Fitting a nanobody to lysozyme

A tryptophan on one of lysozyme's helices offers its broad aromatic ring at the edge of the site, which continues past acidic side chains to a short strand bearing valine and leucine. The binder is a nanobody, numbered sequentially rather than by an antibody scheme. All structures and outcomes here are computed predictions, untested by experiment.

Target lysozyme: MSNIKYIIVHCSYTPDNMDIGVETIDRWHREKGWMGCGYHAVIKRDGTVELGRPLDKNGAHVKGMNSSSKGICLIGGMNRSKDGPALNFTDEQYESLRDLIDQWKDWHFPTAKVKGHTDFDKGKTCPNFDAELWYNEDKLEKTF

Starting nanobody: EVQLVESGGGLVQAGGSLRLSCVASGIIRRDSLLAWYRQPPGNERDWVATIFRSKTSSADSVKGRFTVSRDNAKNTLYLQMNSLEPEDTATYYCWDTAAIIWGQGTLVTVSS

Here is the predicted structure of the unmutated complex.
């Protein structure tokens, strides 16, 4: 069993009228000089799940944490004016996120804590809500 | 412990169809995330399609041509591949994220 301490939730920081998937994220990450999609899973606006890196591989999503964490990215998080954050994820996205995290914890990472990218990077609000509070207490609080 | 066995690969001419199967020997949750990946010769494994919570998604390169489905009574995941192109040549793997176990793969070769 891997030494995984965290399941880290991210967002793509895209408007709610832009429903992209893992192939688009892979392209954008490569255009920035990265080695492709650094997340293990991407959850689209309708709650469908696309896969990036297999769970048996390290992600590339949080500096210093990639070997001890798995990453899930929600599509969304930018307001329509494209000048700031929004909490605009769909009910289907939250349902898929919780179910996916539950499965990963049940089978592989029972002691892993659910965190947001912002918990490891002071300069980010990503995923725009307190993921630990949401997962543990079913309370949705903005981080911006 | 879950073991995954893929089958159904082979040599097929461009434009043809194949149906891949992945049979699991252990207990799979009805709602588990199951997927197909493929590894073209000399390349990395690429995601192909996912089924999760009765919803499916597929890579843009195969959308409209490949269909993923599952039969929970038989513990089997399927990939129906239509309108095959030479670029679909790869070893196809099924993947159960709950088990973090790969199957051995089944080779699909699409000839011109």
């Amino acid at each position: 069993m891997s030494n995984i301490k965290y399941i880290i939730v991210h967002c793509s920081y895209t408007p709610d009228n832009m429903d992209i998937g893992v192939e688009t994220i892979d392209r954008w990450h490569r255009e920035k000089g990265w080695m492709g999609c650094g997340y293990h899973a991407v959850i689209k606006r309708d709650g469908t799940v696309e896969l990036g890196r297999p769970l048996d591989k390290n992600g590339a999503h949080v500096k210093g944490m990639n070997s001890s964490s798995k990453g899930i990215c929600l599509i969304g998080g930018m307001n329509r004016s494209k000048d700031g954050p929004a909490l605009n994820f769909t009910d289907e996205q939250y349902e898929s996120l919780r179910d996916l995290i539950d499965q990963w914890k049940d089978w592989h990472f029972p002691t892993a804590k659910v965190k947001g990218h912002t918990d490891f990077d002071k300069g980010k609000t990503c995923p725009n809500f307190d993921a630990e509070l949401w997962y543990n207490e079913d309370k949705l609080e903005k981080t911006f | 412990e879950v073991q995954l066995v893929e089958s159904g690969g082979g040599l097929v001419q461009a434009g043809g169809s194949l149906r891949l199967s992945c049979v699991a020997s252990g207990i799979i949750r009805r709602d588990s995330l199951l997927a197909w990946y493929r590894q073209p010769p000399g390349n990395e494994r690429d995601w192909v399609a996912t089924i999760f919570r009765s919803k499916t998604s597929s890579a843009d390169s195969v959308k409209g041509r490949f269909t993923v489905s599952r039969d929970n009574a038989k513990n089997t995941l399927y990939l129906q591949m239509n309108s095959l192109e030479p670029e679909d040549t790869a070893t196809y793997y099924c993947w159960d994220t709950a088990a973090i176990i790969w199957g051995q793969g089944t080779l699909v070769t699409v000839s011109s």

Each variant is made from, and compared with, the best design so far, called the working design. Residues belong to the binder unless marked as the target's.

Problem. In CDR2, K55 forms a salt bridge with target E92, hydrogen-bonds to the target D46 backbone and rests on target T48, while A59 grazes target E23. Where does K55N+A59D stand against the working design in predicted binding?

Solution. Far behind, with no reliable pose. Asparagine lacks lysine's reach and charge, and aspartate puts an acid near an acid, so either could be responsible.

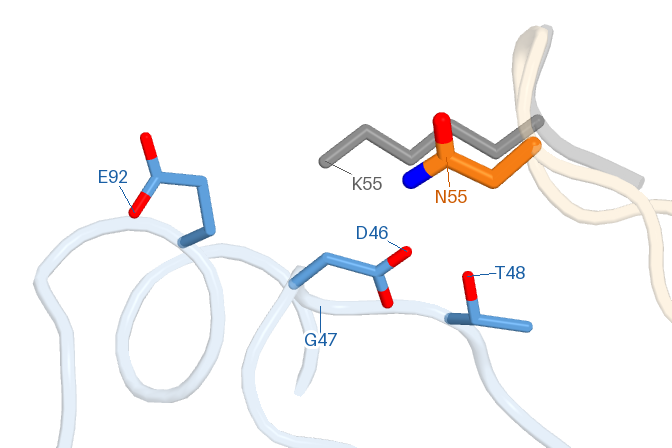
K55N beside target D46, T48 and E92, with the old side chain gray, the new one orange and the target blue. Here and below, any dashes link polar atoms that lie close in one sampled model; a bond that most other predictions lack is treated as absent in the text.

Problem. S57, also in CDR2, lies against target E50 and hydrogen-bonds to it. Is the interaction likely to be reinforced by K55Y+S57E?

Solution. No, likely badly undermined, and the binder cannot be placed with confidence. Tyrosine cannot keep the salt bridge, and glutamate probably repels target E50.

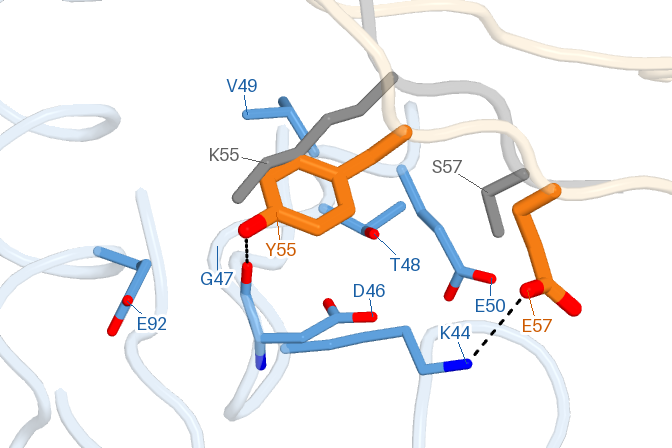
K55Y+S57E near target D46, E50 and E92.

Problem. D31 in CDR1 makes a backbone hydrogen bond with target Q103 and sits near the like-charged target D99. F52 in CDR2 covers target V49, S96, D99 and L100. In CDR3, A98 touches target W107 and has a backbone bond with target H108, while I100 meets target L55 and H108. Would D31S+F52T+A98P+I100H tighten or loosen the modelled grip?

Solution. Loosen it greatly, leaving no dependable pose. Losing the aromatic ring or constraining the loop with proline could each explain this.

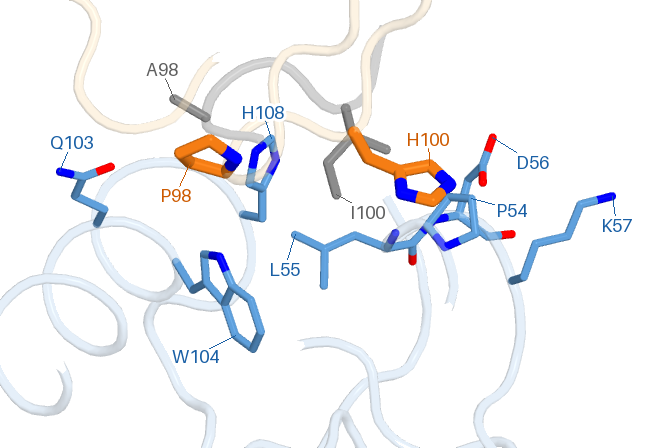
A98P+I100H, overlaid on the earlier pose, near target L55, W104 and H108.

Problem. F52 lies between the target's strand and helix, and S57 bonds to target E50. Does F52Y+S57Y cost anything in predicted binding?

Solution. Yes, a great deal is lost, and no clear pose emerges. Both side chains grow, which may crowd a close fit.

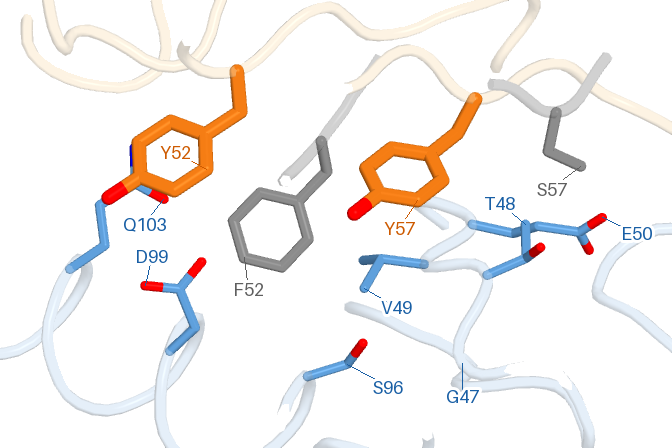
F52Y+S57Y near target V49, E50, S96 and D99.

Problem. K55 reaches target D46, T48 and E92, whereas its CDR2 neighbor S58 only brushes target E50. Would you expect K55R+S58Y to help the binder engage?

Solution. No, it should hinder engagement. R55 keeps the backbone bond to target D46 and rests on target G47, but the salt bridge goes, and T50 loses its hold on target V49. Y58 adds bulk without closer contact. The pair does not reveal which substitution is at fault.

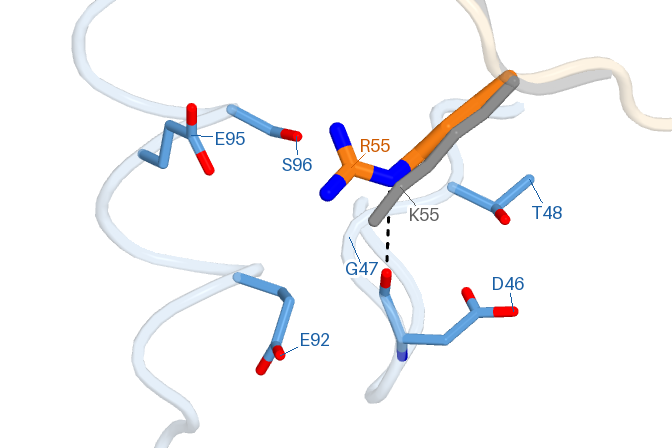
K55R near target D46, G47 and E92.

Problem. R53 in CDR2 forms salt bridges with target E95 and D99, and K55 with target E92. Where does R53H+K55I stand in predicted binding?

Solution. Far behind the working design, without a trustworthy pose. Histidine is mostly neutral and isoleucine nonpolar, so the acidic helix probably loses its charge partners.

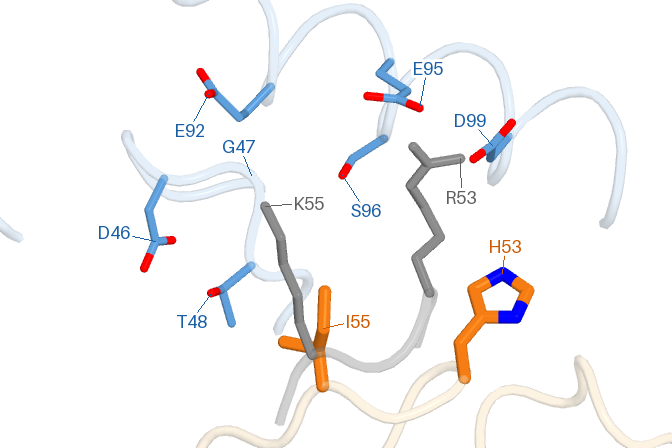
R53H+K55I near target E92, E95 and D99.

Problem. In CDR3, T97 shares a backbone hydrogen bond with target H108, and I100 nestles against target L55 and H108. Is T97Y+I100D likely to reinforce the interaction?

Solution. No, it likely undermines it severely, and the pose becomes uncertain. Aspartate is a poor partner for leucine, and tyrosine may be too large here.

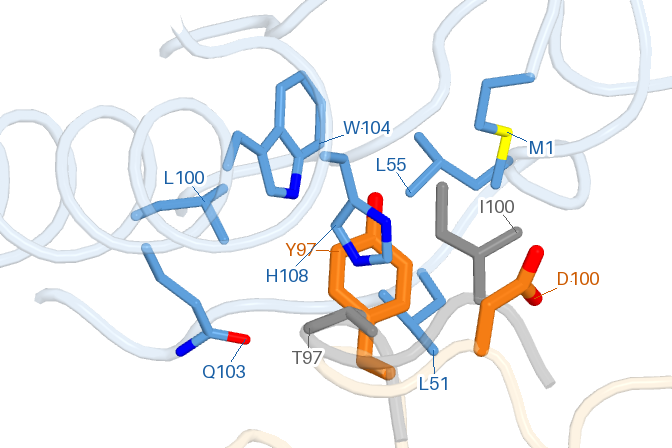
T97Y+I100D near target L55, W104 and H108.

Problem. K55 pairs with target E92, while T97 contributes only its backbone bond with target H108. Would K55R+T97Q tighten or loosen the modelled grip?

Solution. Tighten it, and this becomes the working design. R55 hydrogen-bonds to target S96 and the backbone of target D46 and G47. Q97 keeps the backbone bond, lies against target L55 and W107, and hydrogen-bonds to target W104. Since K55R fell behind alongside S58Y, glutamine's extra reach is a plausible source of the gain, though neither substitution is tested alone.

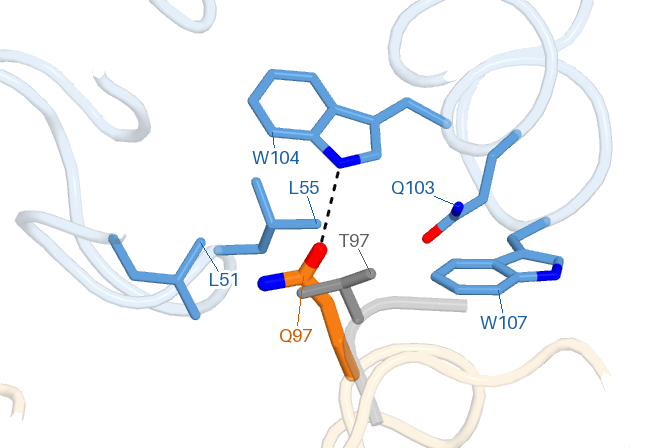
T97Q among target L55, W104 and W107.

Problem. R55 now bonds to target D46, G47 and S96, and S57 to the target V49 backbone. Does R55Y+S57R cost anything in predicted binding?

Solution. Yes, the loss is large, with no settled pose. Tyrosine cannot reproduce arginine's spread of hydrogen bonds, and position 57 may lack room for a long side chain.

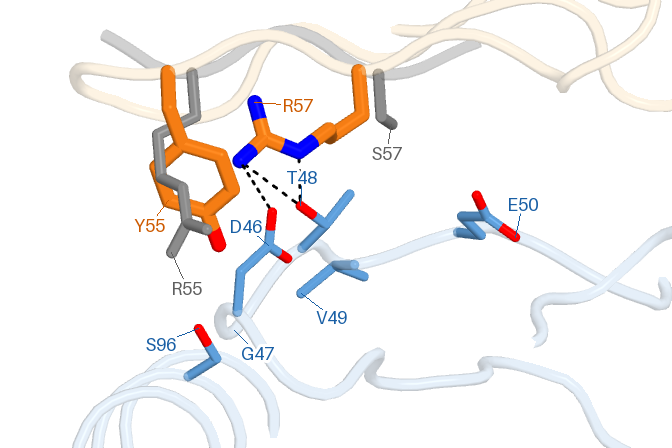
R55Y+S57R near target D46, V49, E50 and S96.

Problem. A59 rests on target E23, and Q97 contacts target L55, W104, W107 and H108. Would you expect A59T+Q97K to help engagement?

Solution. No, it should hinder it greatly. T59 only skims target E23, and K97 barely reaches target W107 and H108, losing glutamine's hydrogen bonds. A charge probably suits this largely nonpolar spot poorly.

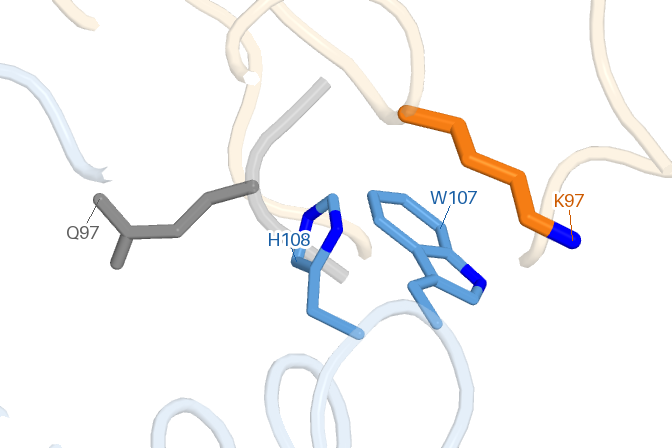
Q97K near target W107 and H108, with the old binder overlaid on the new pose.

Problem. R55 ties the target's D46 loop to its S96, and Q97 bonds to target W104. Where does R55H+Q97R stand in predicted binding?

Solution. Far behind, with no convincing pose. Histidine may be too short to span the gap, and arginine again brings charge to position 97.

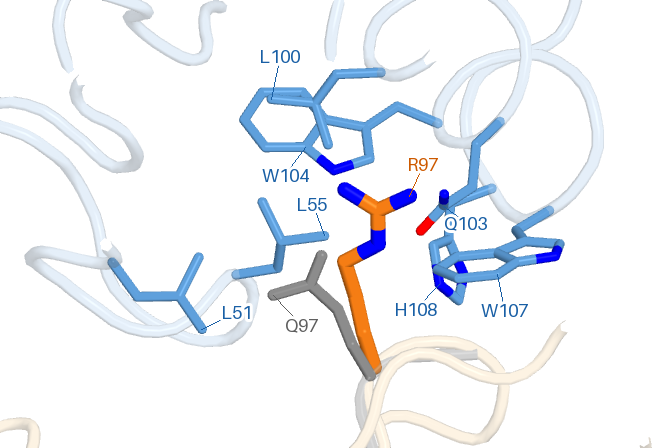
Q97R, overlaid on the earlier pose, near target L55, W104 and W107.

Problem. In CDR1, R29 forms a salt bridge with target D106 and L33 touches target L51 and W107. A35 and T50 just graze target L51. Is R29K+L33E+A35P+T50A likely to reinforce the interaction?

Solution. No, it is likely much weakened, and no firm pose appears. Glutamate would face a greasy patch, and proline may distort the nanobody's own strand.

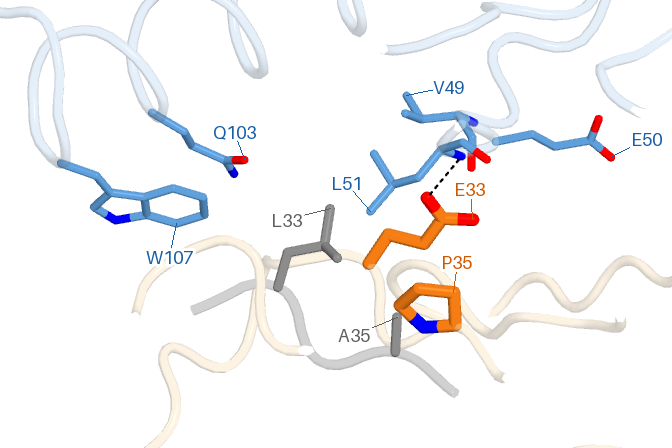
L33E+A35P near target V49, L51 and W107.

Problem. S57 bonds to the target V49 backbone. A98 touches target W107, A99 has no lasting contact, and I100 meets target L55 and H108. Would S57A+A98N+A99Y+I100L tighten or loosen the modelled grip?

Solution. Tighten it, and all four substitutions enter the working design. N98 hydrogen-bonds to target Q103 and, through backbone, to target H108. Both N98 and Y99 lie against target W107, and L100 keeps isoleucine's partners. A57 gives up its hydrogen bond, and R29 its salt bridge. Fuller coverage of the tryptophan may outweigh these losses.

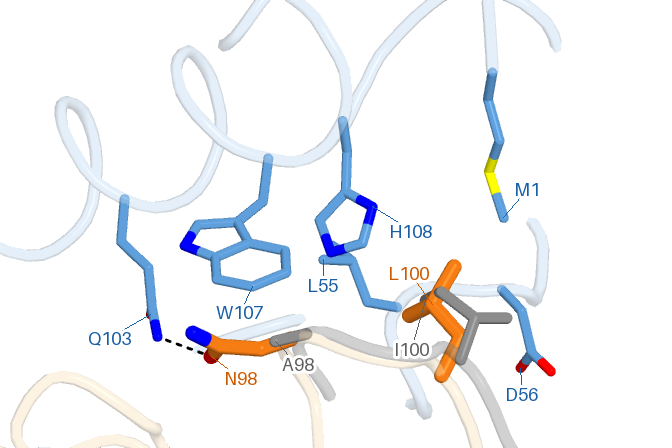
A98N+I100L near target L55, Q103, W107 and H108.

Problem. T50 skims target V49 and L51, R53 and R55 now pair with target D99 and E95 respectively, and N98 bonds to target Q103. Does T50Y+R53Y+R55Y+N98E cost anything in predicted binding?

Solution. Yes, it costs heavily, and the pose is unresolved. Removing both arginines and adding an acid probably spoils the charge match with the helix.

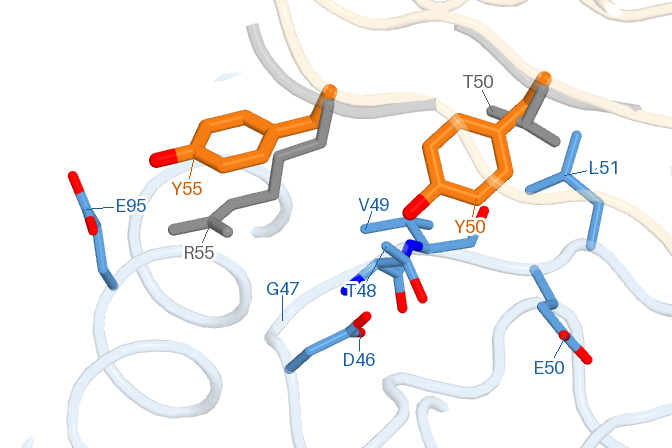
T50Y+R55Y, overlaid on the earlier pose, near target D46, V49, L51 and E95.

Problem. R29 now leans on target W107, and D31 has a backbone bond with target Q103. Would you expect R29I+D31N to help engagement?

Solution. Yes, it should help, and both substitutions are kept. I29 makes no steady contact and N31 hardly reaches target Q103, although Q97's bond to target W104 reappears. The substituted residues' own contacts do not explain the gain.

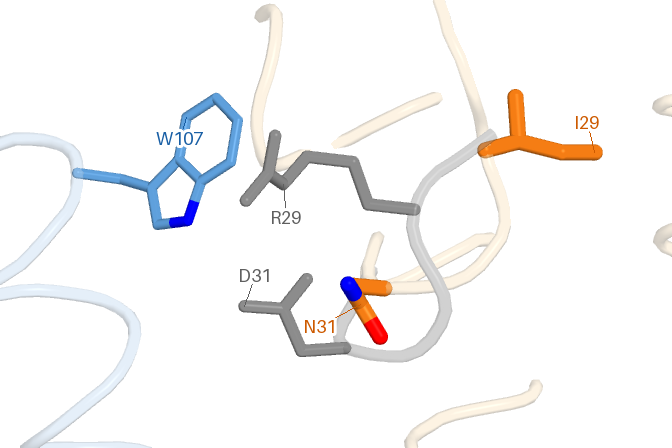
R29I+D31N near target W107.

The best design overall carries R29I+D31N+K55R+S57A+T97Q+A98N+A99Y+I100L. Its interface is modelled with confidence, and it is predicted to bind far better than the starting nanobody.

Final nanobody: EVQLVESGGGLVQAGGSLRLSCVASGIIIRNSLLAWYRQPPGNERDWVATIFRSRTASADSVKGRFTVSRDNAKNTLYLQMNSLEPEDTATYYCWDQNYLIWGQGTLVTVSS

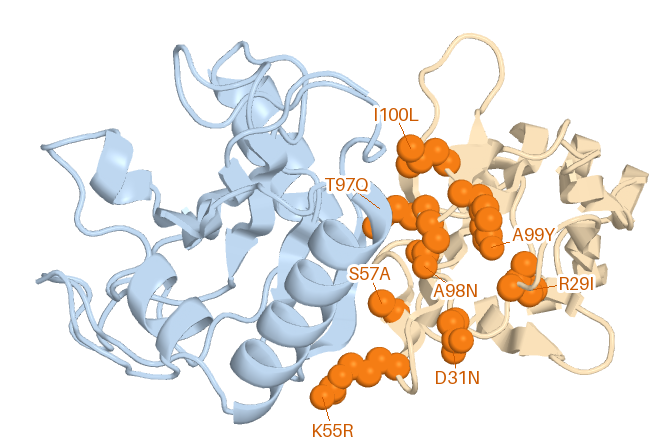
The final complex, with the target pale blue, the binder pale orange and side chains that differ from the start as orange spheres.

The predictions favor a nonpolar center, with L33, Y37 and W47 around target L51 and F52 against target L100. Beside it, they favor long, positive side chains at 53 and 55, facing target D99 and E95, and a small residue at 57. In CDR3, they favor neutral amides at 97 and 98 to hydrogen-bond with target W104 and Q103, an aromatic ring at 99 against target W107, and an aliphatic residue at 100 beside target H108.

Because substitutions always come in groups, the cautions are inferences. The predictions argue against removing the positive charge at 53 or 55, adding bulk at 57, putting a basic residue at 97, placing acids against the target's acidic or greasy patches, and introducing proline at 35 or 98.